Student: How can a small helical binder cover greasy side chains that lie among charged ones? My target is a LytR/AlgR family response regulator transcription factor from Pedobacter.

Target sequence: MEKTTCLLLDESEKDRASLISLLKAIDFVEIVGSTNNFKEGLTLVNELEPNLLFLDVKGDGAAAYKFIEKIKKQPTIVFLTDDDANVKTFSANRLHYLKKPVTAEGLTFLLNSFQQTHQQLADKMKGLLGQLKLEN

Starting minibinder: MSEEKLKLENLTDEELLELLKMYIEIERYGGIDEADEFFDLLVKKHGKRVKAILEKELKDLESKKYKSDDPLIITIIIAIIKQMIEEIK

Computed backbone of the complex, before any changes:
């Protein structure tokens, strides 16, 4: 299976380095880039088209949603936050997130659940394609 | 349920919307080749209807975003729908 590509966008050098170290232990992912600002992040996400984007959210998230609006091909977004108010918002909206400090256990659980969900959706879609295709 | 009795040529607008919403949800997980093939098939057979349905959904979501205290998920869905509409000629 092809590796899942990921891009990291977080202002904190310490938090980026920590997440990179954790991701390197996960054999089905590939880090294609990391950055500390939205301008470079937009260029990278649109050029590299990663499967996953780890996106740090500060304050009310206004900068994050403006960034998301500009992405050409939407990745799966995993929000990062150290703020309990953001955790409540993400959970209430069924968004994918990790509360800082990110742990190996939390990251592994999240990514394994993505693998399982992806497989379930692929199986369902293959069934629908077979049902919808007409052979002439 | 949704797997049974679905025929490409006989899809109702409600069934088509349900299938499009499923594709949108898959795109939130980064997309898969099978889903892109599925969307292409819907567009090939029902492109005008698909575009009209997506434009209506976009209008409804833009209205909800304006009113929402938590616009992040709506923003993501809007971005996906705009991407889908742009792919339809």
């Amino acid at each position: 299976m092809e590796k899942t590509t990921c891009l990291l966008l977080d202002e904190s050098e310490k938090d980026r380095a920590s997440l990179i170290s954790l991701l390197k232990a996960i054999d089905f992912v590939e880090i294609v880039g990391s950055t500390n600002n939205f301008k470079e992040g937009l260029t990278l996400v649109n050029e590299l088209e990663p499967n996953l984007l780890f996106l740090d959210v500060k304050g009310d998230g206004a900068a994050a949603y403006k960034f998301i609006e500009k992405i050409k091909k939407q990745p799966t977004i995993v929000f990062l936050t150290d703020d309990d108010a953001n955790v409540k918002t993400f959970s209430a909206n069924r968004l994918h997130y990790l509360k800082k400090p990110v742990t190996a256990e939390g990251l592994t659980f999240l990514l394994n659940s993505f693998q399982q969900t992806h497989q379930q959706l692929a199986d369902k879609m293959k069934g629908l394609l077979g049902q919808l295709k007409l052979e002439n | 349920m949704s797997e049974e009795k679905l025929k490409l040529e006989n899809l109702t607008d409600e069934e088509l919307l349900e299938l499009l919403k499923m594709y949108i949800e898959i795109e939130r997980y980064g997309g898969i080749d099978e889903a892109d093939e599925f969307f292409d098939l819907l567009v090939k057979k029902h492109g005008k209807r698909v575009k009209a349905i997506l434009e209506k959904e976009l209008k409804d979501l833009e209205s909800k975003k304006y009113k929402s205290d938590d616009p992040l998920i709506i923003t993501i869905i809007i971005a996906i729908i705009k991407q889908m509409i742009e792919e339809i000629k």

Tutor: It must bury nonpolar surface without stranding charges. Here its first two helices meet the target's C-terminal helix, while its third lies near target Tyr65 and Phe79. All structures and outcomes here are model predictions, untested by experiment. Mutations are always the binder's, and each trial is compared with the parent sequence, the best so far.

Student: Rate Glu3Lys + Glu4Arg + Ile26Glu as a first trial.

Tutor: Neutral, the predictions suggest. The N-terminal glutamates only graze the target, and their replacements find no lasting partner. In helix 1, Glu26 keeps target Leu121 but loses Met125.

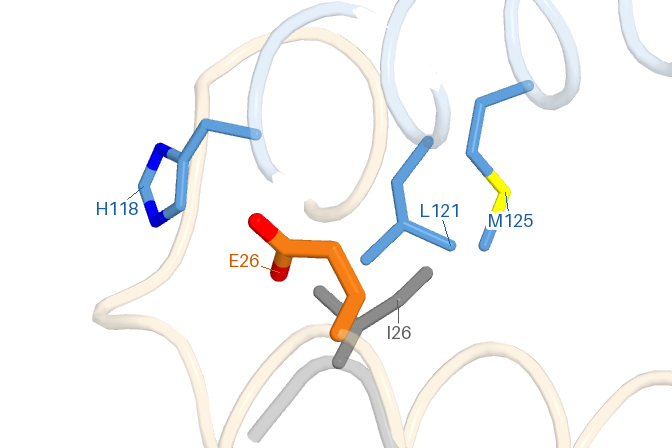
Ile26Glu near target His118, Leu121 and Met125, with the old side chain gray, the new orange and the target blue. Here and below, any dashes link polar atoms that lie close in one sampled model; the text counts only contacts that most of the models share.

Student: Does Lys65His enhance binding?

Tutor: No, predicted binding is essentially unaltered. Helix 2 loses its salt bridge to target Glu69, which the shorter, mostly uncharged histidine hardly reaches. That bridge seems dispensable.

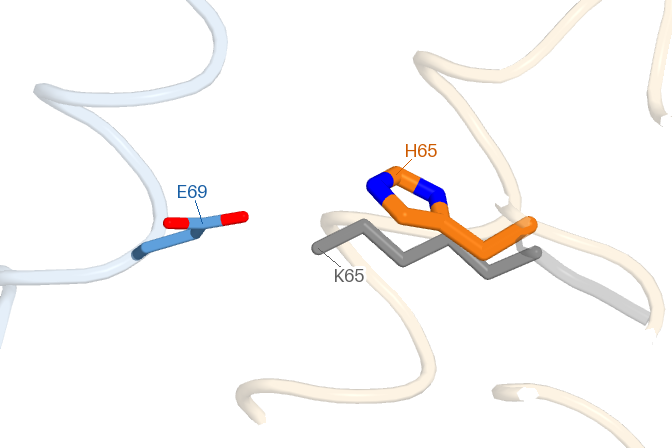
Lys65His beside target Glu69.

Student: Claim: Leu8Met + Glu34Gln + Ile73Ala binds better. Agree or disagree?

Tutor: Disagree; it's modelled as about equal. Loop residue Met8 still meets target Leu132, and Ala73 in helix 3 still meets target Asn93 and Leu95. In helix 2, uncharged Gln34 keeps target Met125 but gives up the salt bridge to Lys126.

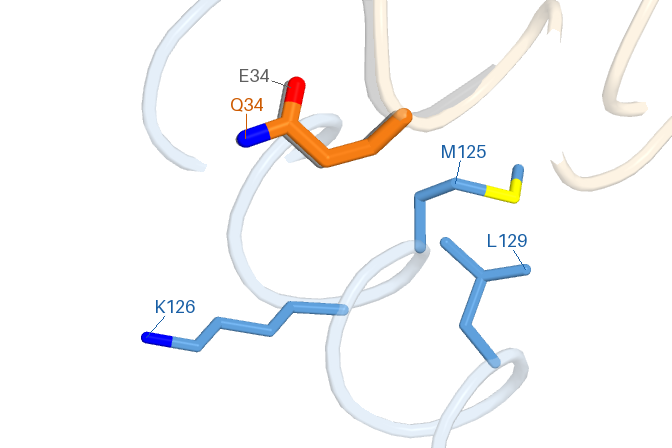
Glu34Gln with target Met125, Lys126 and Leu129.

Student: How do you rate Ile32Val + Pro71Ile?

Tutor: Beneficial, by prediction, so this becomes the parent sequence. Loop residue Val32 retains target His118 and Ala122. In helix 3, Ile71 rests against target Tyr65, where proline had no steady partner, and binder Asp69 gains a hydrogen bond to target Thr89. Covering the ring may help, but neither mutation is tried alone.

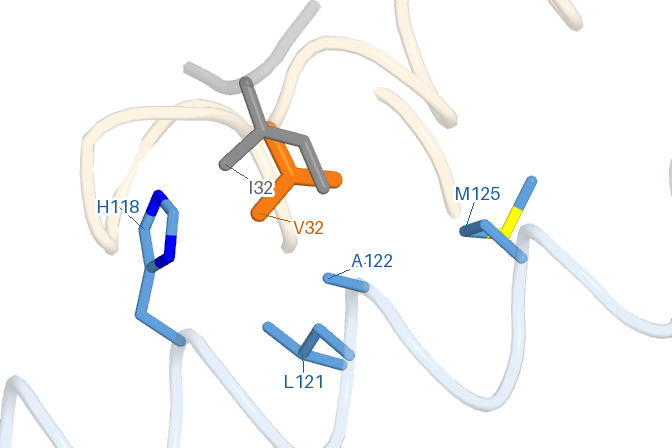
Ile32Val with target His118, Leu121, Ala122 and Met125.

Student: Does Tyr29Asn + Thr75Trp strengthen binding?

Tutor: No, it reduces predicted binding. In helix 1, Asn29 trades the ring's packing against target His96 and Thr117 for a hydrogen bond to His96. In helix 3, bulky Trp75 keeps target Tyr65 but exchanges Ile68 for Glu69. Either loss of packing could be responsible.

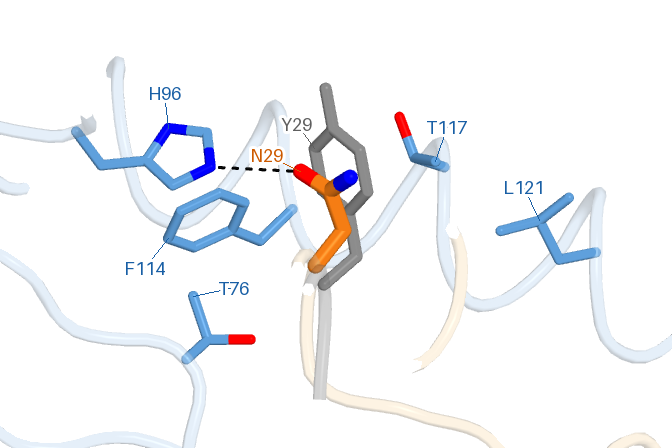
Tyr29Asn with target Thr76, His96, Phe114, Thr117 and Leu121.

Student: Claim: Glu3Asp is a better binder. Agree?

Tutor: Disagree; the two are computed to be about equal. The shorter acid loses touch with target Leu128, suggesting that this N-terminal contact contributes little.

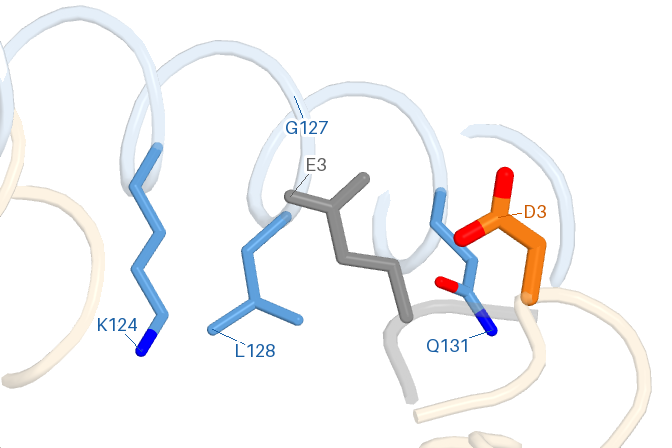
Glu3Asp near target Lys124, Gly127, Leu128 and Gln131.

Student: Rate Glu37Gln as a modification.

Tutor: Most likely neutral, as modelled. This helix 2 residue still leans on target Leu129 but loses its salt bridge to Lys133. Water competes for exposed charges, which may explain the small cost.

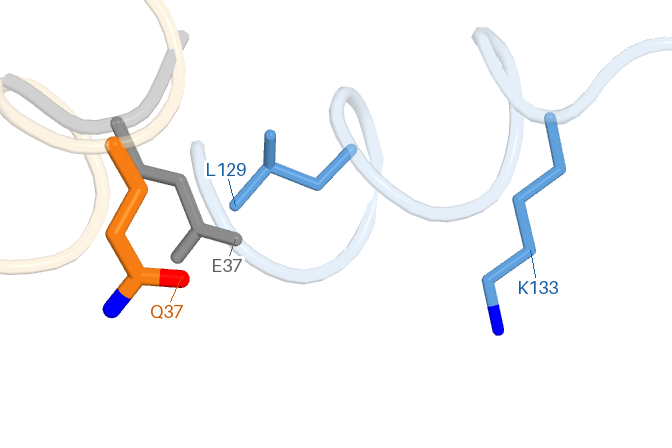
Glu37Gln beside target Leu129 and Lys133.

Student: Does Glu9Lys + Glu25Ile + Val32Lys improve binding?

Tutor: No, binding is predicted to weaken, and the binder shifts position. Lys9, in a loop, has no steady partner, while Ile25 in helix 1 gains target Leu121. Lys32 leaves target His118 and Ala122 and ends up near target Lys73. Lost packing and repulsion are plausible causes, though three mutations share the result.

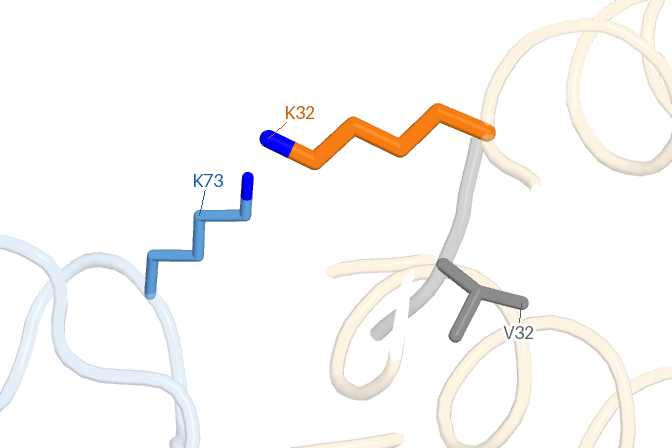
Val32Lys near target Lys73, with the old binder laid onto the new pose.

Student: Claim: Ile26Val + Arg28Gly + Ile80Phe beats the parent sequence. Agree?

Tutor: Disagree; they're predicted to be about level. Val26 keeps target Leu121 and Met125, and Phe80 in helix 3 keeps target Gln74. In helix 1, Gly28 loses arginine's hydrogen bond to the backbone of target Arg94, but also escapes its positive charge. Glycine's own backbone bonds to target Thr76 and His96, perhaps compensating.

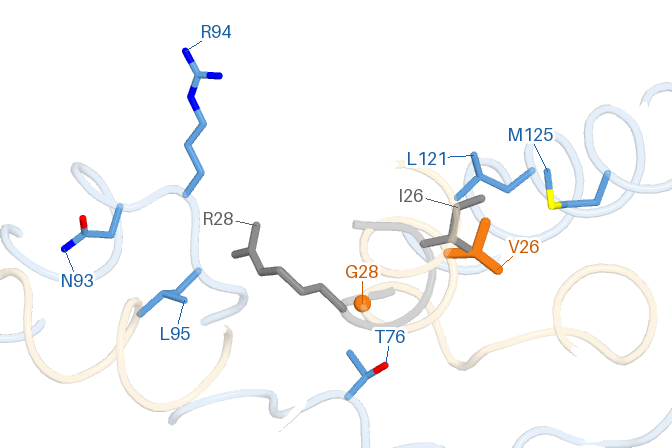
Arg28Gly and Ile26Val with target Thr76, Asn93, Arg94, Leu95, Leu121 and Met125.

Student: What is your rating for Ile80Leu?

Tutor: Beneficial in the model, and it is carried forward. Both isomers lie against target Gln74, and binder Tyr29 picks up target Leu121. Leucine generally suits helices better, but the local contacts don't explain the gain.

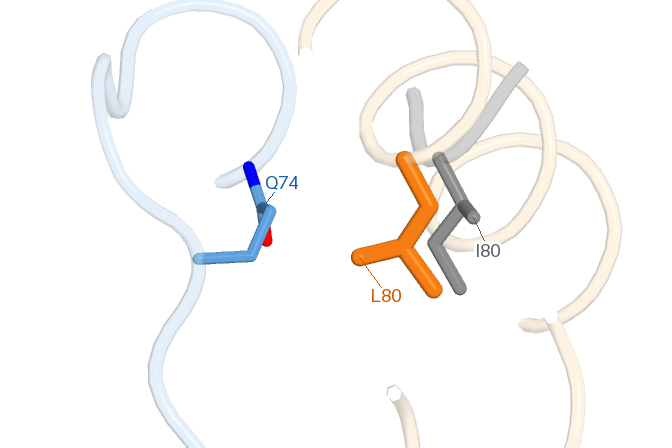
Ile80Leu beside target Gln74.

Student: Does Phe38Met enhance binding?

Tutor: Yes, it enhances predicted binding and joins the parent sequence. In helix 2, phenylalanine touches target Met125, Leu128, Leu129 and Leu132; methionine keeps only Met125. However, binder Leu19 now reaches target Leu128, Tyr29 reaches target Phe114, and Leu41 reaches target Lys133. A flexible side chain may let the surrounding helices settle better.

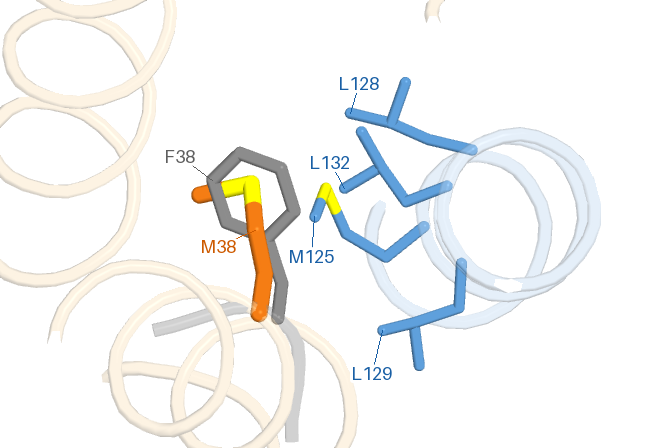
Phe38Met with target Met125, Leu128, Leu129 and Leu132.

Student: Claim: Tyr66Phe + Leu72Phe binds better. Agree or disagree?

Tutor: Disagree; it's expected to be about equal. Loop residue Phe66 merely brushes target Tyr65. In helix 3, Phe72 adds target Val57, Gly61 and Ala64 to leucine's partners Tyr65, Phe79 and Phe90. A few contacts elsewhere disappear, possibly offsetting the fuller pocket.

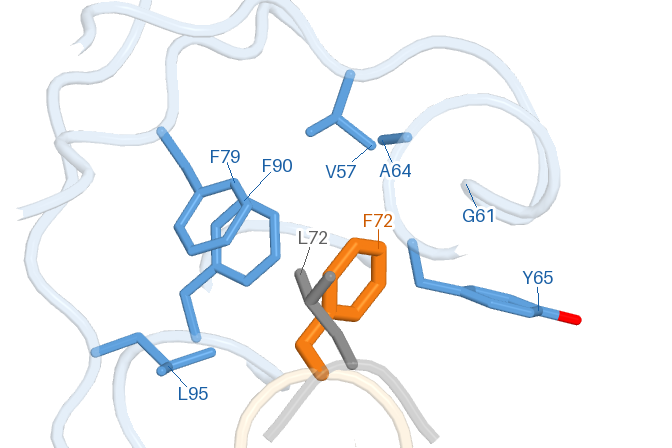
Leu72Phe among target Val57, Gly61, Ala64, Tyr65, Phe79, Phe90 and Leu95.

Student: Rate Leu6Val + Tyr29Arg.

Tutor: Harmful, according to the predictions. Loop residue Val6 settles against target Leu132, which leucine only skims. Arg29 abandons target His96, Phe114, Thr117 and Leu121, loses a backbone hydrogen bond to His118, and sits near the like charge of target Arg94. Both replacements of Tyr29 accompany a decline, suggesting its ring matters, though neither comes alone.

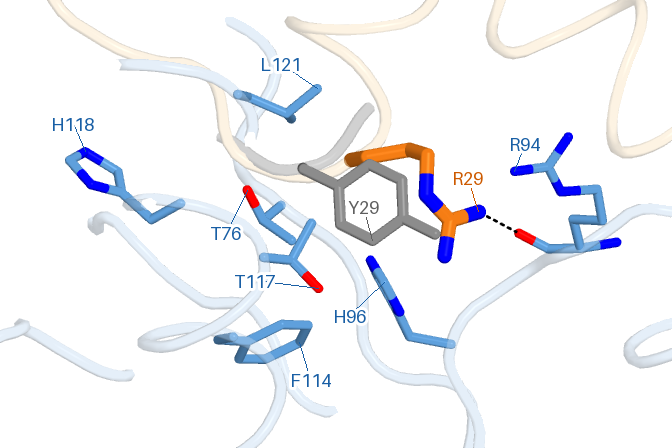
Tyr29Arg with target Thr76, Arg94, His96, Phe114, Thr117, His118 and Leu121.

Student: Does Met22Phe + Tyr66Phe + Leu72Phe improve binding?

Tutor: Yes, predicted binding improves, and all three are kept. In helix 1, Met22 touches only target Leu128, whereas Phe22 also spans Leu121, Lys124 and Met125. Phe72 fills its pocket again, and Phe66 has no steady partner. Since that pair alone is neutral, Met22Phe makes the difference in this background, probably by covering more nonpolar surface.

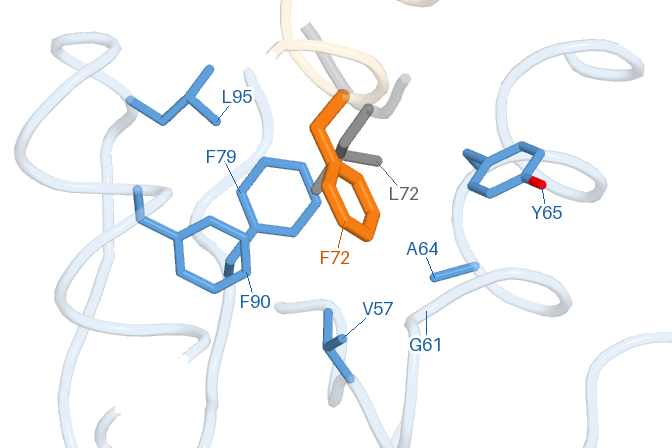
Leu72Phe among target Val57, Gly61, Ala64, Tyr65, Phe79, Phe90 and Leu95.

Student: Claim: Thr75Val makes a better binder. Agree?

Tutor: Disagree; it's modelled as much the same. Valine, similar in shape, keeps target Tyr65 and Ile68 and adds Glu69. Threonine's hydroxyl seems unnecessary.

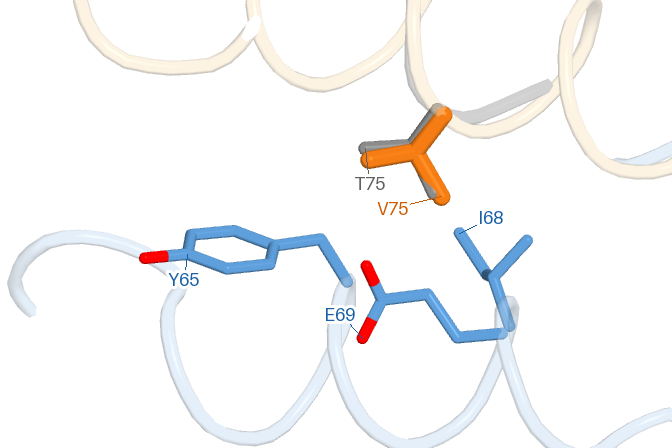
Thr75Val with target Tyr65, Ile68 and Glu69.

Student: How would you rate Lys65Arg + Ala79Asn?

Tutor: Neutral, by prediction. Arg65 preserves the salt bridge to target Glu69. In helix 3, alanine's packing against target Gln74 gives way to hydrogen bonds with Gln74 and the backbone of target Ile68. These may only repay the cost of shedding water.

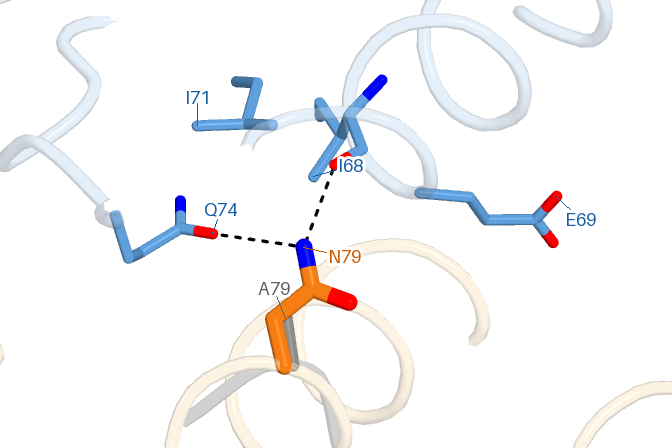
Ala79Asn with target Ile68, Glu69, Ile71 and Gln74.

Student: Does Arg28Leu + Ile88Val enhance binding?

Tutor: No, predicted binding falls sharply. Position 88, near the C-terminus, has no steady target contact either way. Leu28 loses the hydrogen bonds to target Arg94 and His96, and only grazes Thr76 and His96. Glycine is tolerated here in an earlier combination while making backbone bonds, so losing that polar anchoring may matter more than losing arginine. An indirect effect of Val88 remains possible.

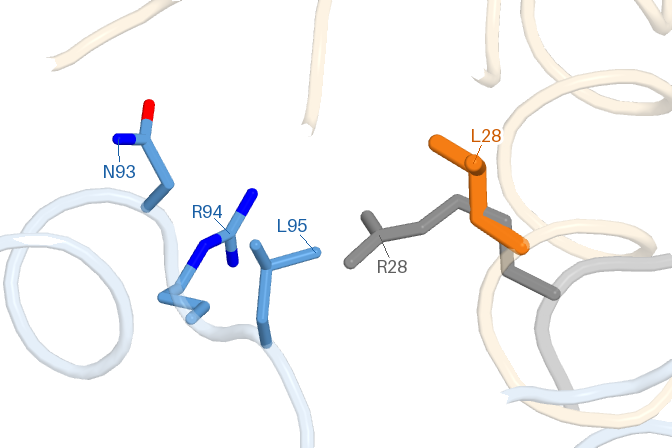
Arg28Leu near target Asn93, Arg94 and Leu95.

Student: Claim: Ala35Lys binds better than the parent sequence. Agree?

Tutor: Disagree; it's predicted to bind worse. In helix 2, alanine sits against target Met125, which lysine scarcely touches. A long, charged side chain probably fits poorly on that greasy surface.

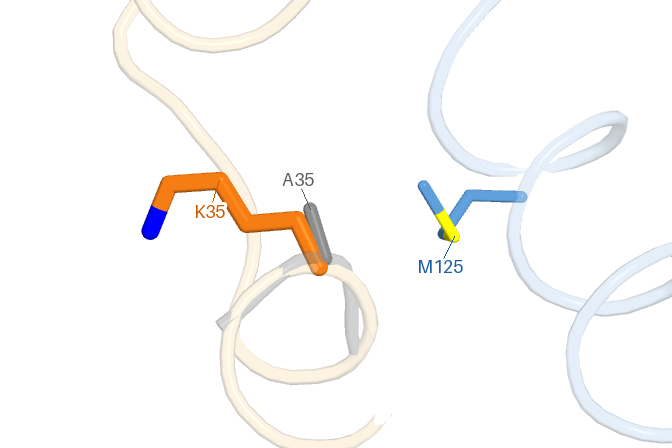
Ala35Lys beside target Met125.

Student: Which design comes out best overall?

Tutor: The one carrying Met22Phe + Ile32Val + Phe38Met + Tyr66Phe + Pro71Ile + Leu72Phe + Ile80Leu. It is predicted to bind far better than the start, with a confidently modelled interface.

Final sequence: MSEEKLKLENLTDEELLELLKFYIEIERYGGVDEADEMFDLLVKKHGKRVKAILEKELKDLESKKFKSDDIFIITIIIALIKQMIEEIK

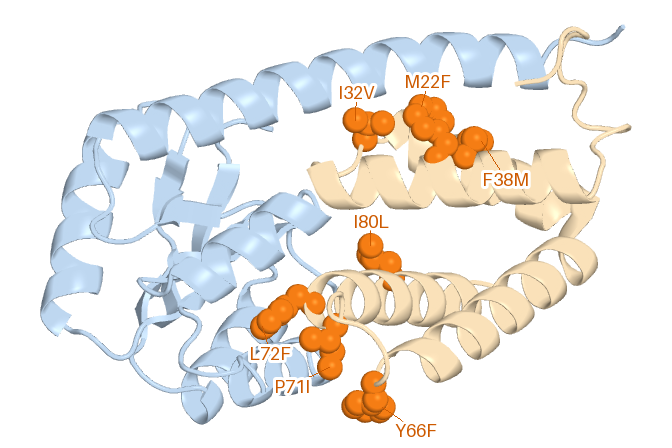
The final complex, with the target pale blue, the binder pale orange and side chains that differ from the start as orange spheres.

Student: What does this target want from a binder?

Tutor: The predictions favor nonpolar cover on two patches. Along the target's C-terminal helix, from Phe114 to Leu132, they favor binder rings at 22 and 29, compact nonpolar residues at 32 and 35, and flexible methionine at 38. Around target Tyr65, Phe79 and Phe90, the best design places isoleucine at 71 and phenylalanine at 72, where leucine does about as well. Threonine or valine suits 75, and leucine at 80 is favored against target Gln74.

Between the patches, the models favor keeping hydrogen bonds from binder position 28 to the target strand and loop around Thr76, Arg94 and His96. The salt bridges from binder positions 34, 37 and 65 appear optional. Avoid lysine at 35 and, less certainly because other mutations accompany them, lysine at 32, leucine at 28, asparagine or arginine at 29, and tryptophan at 75.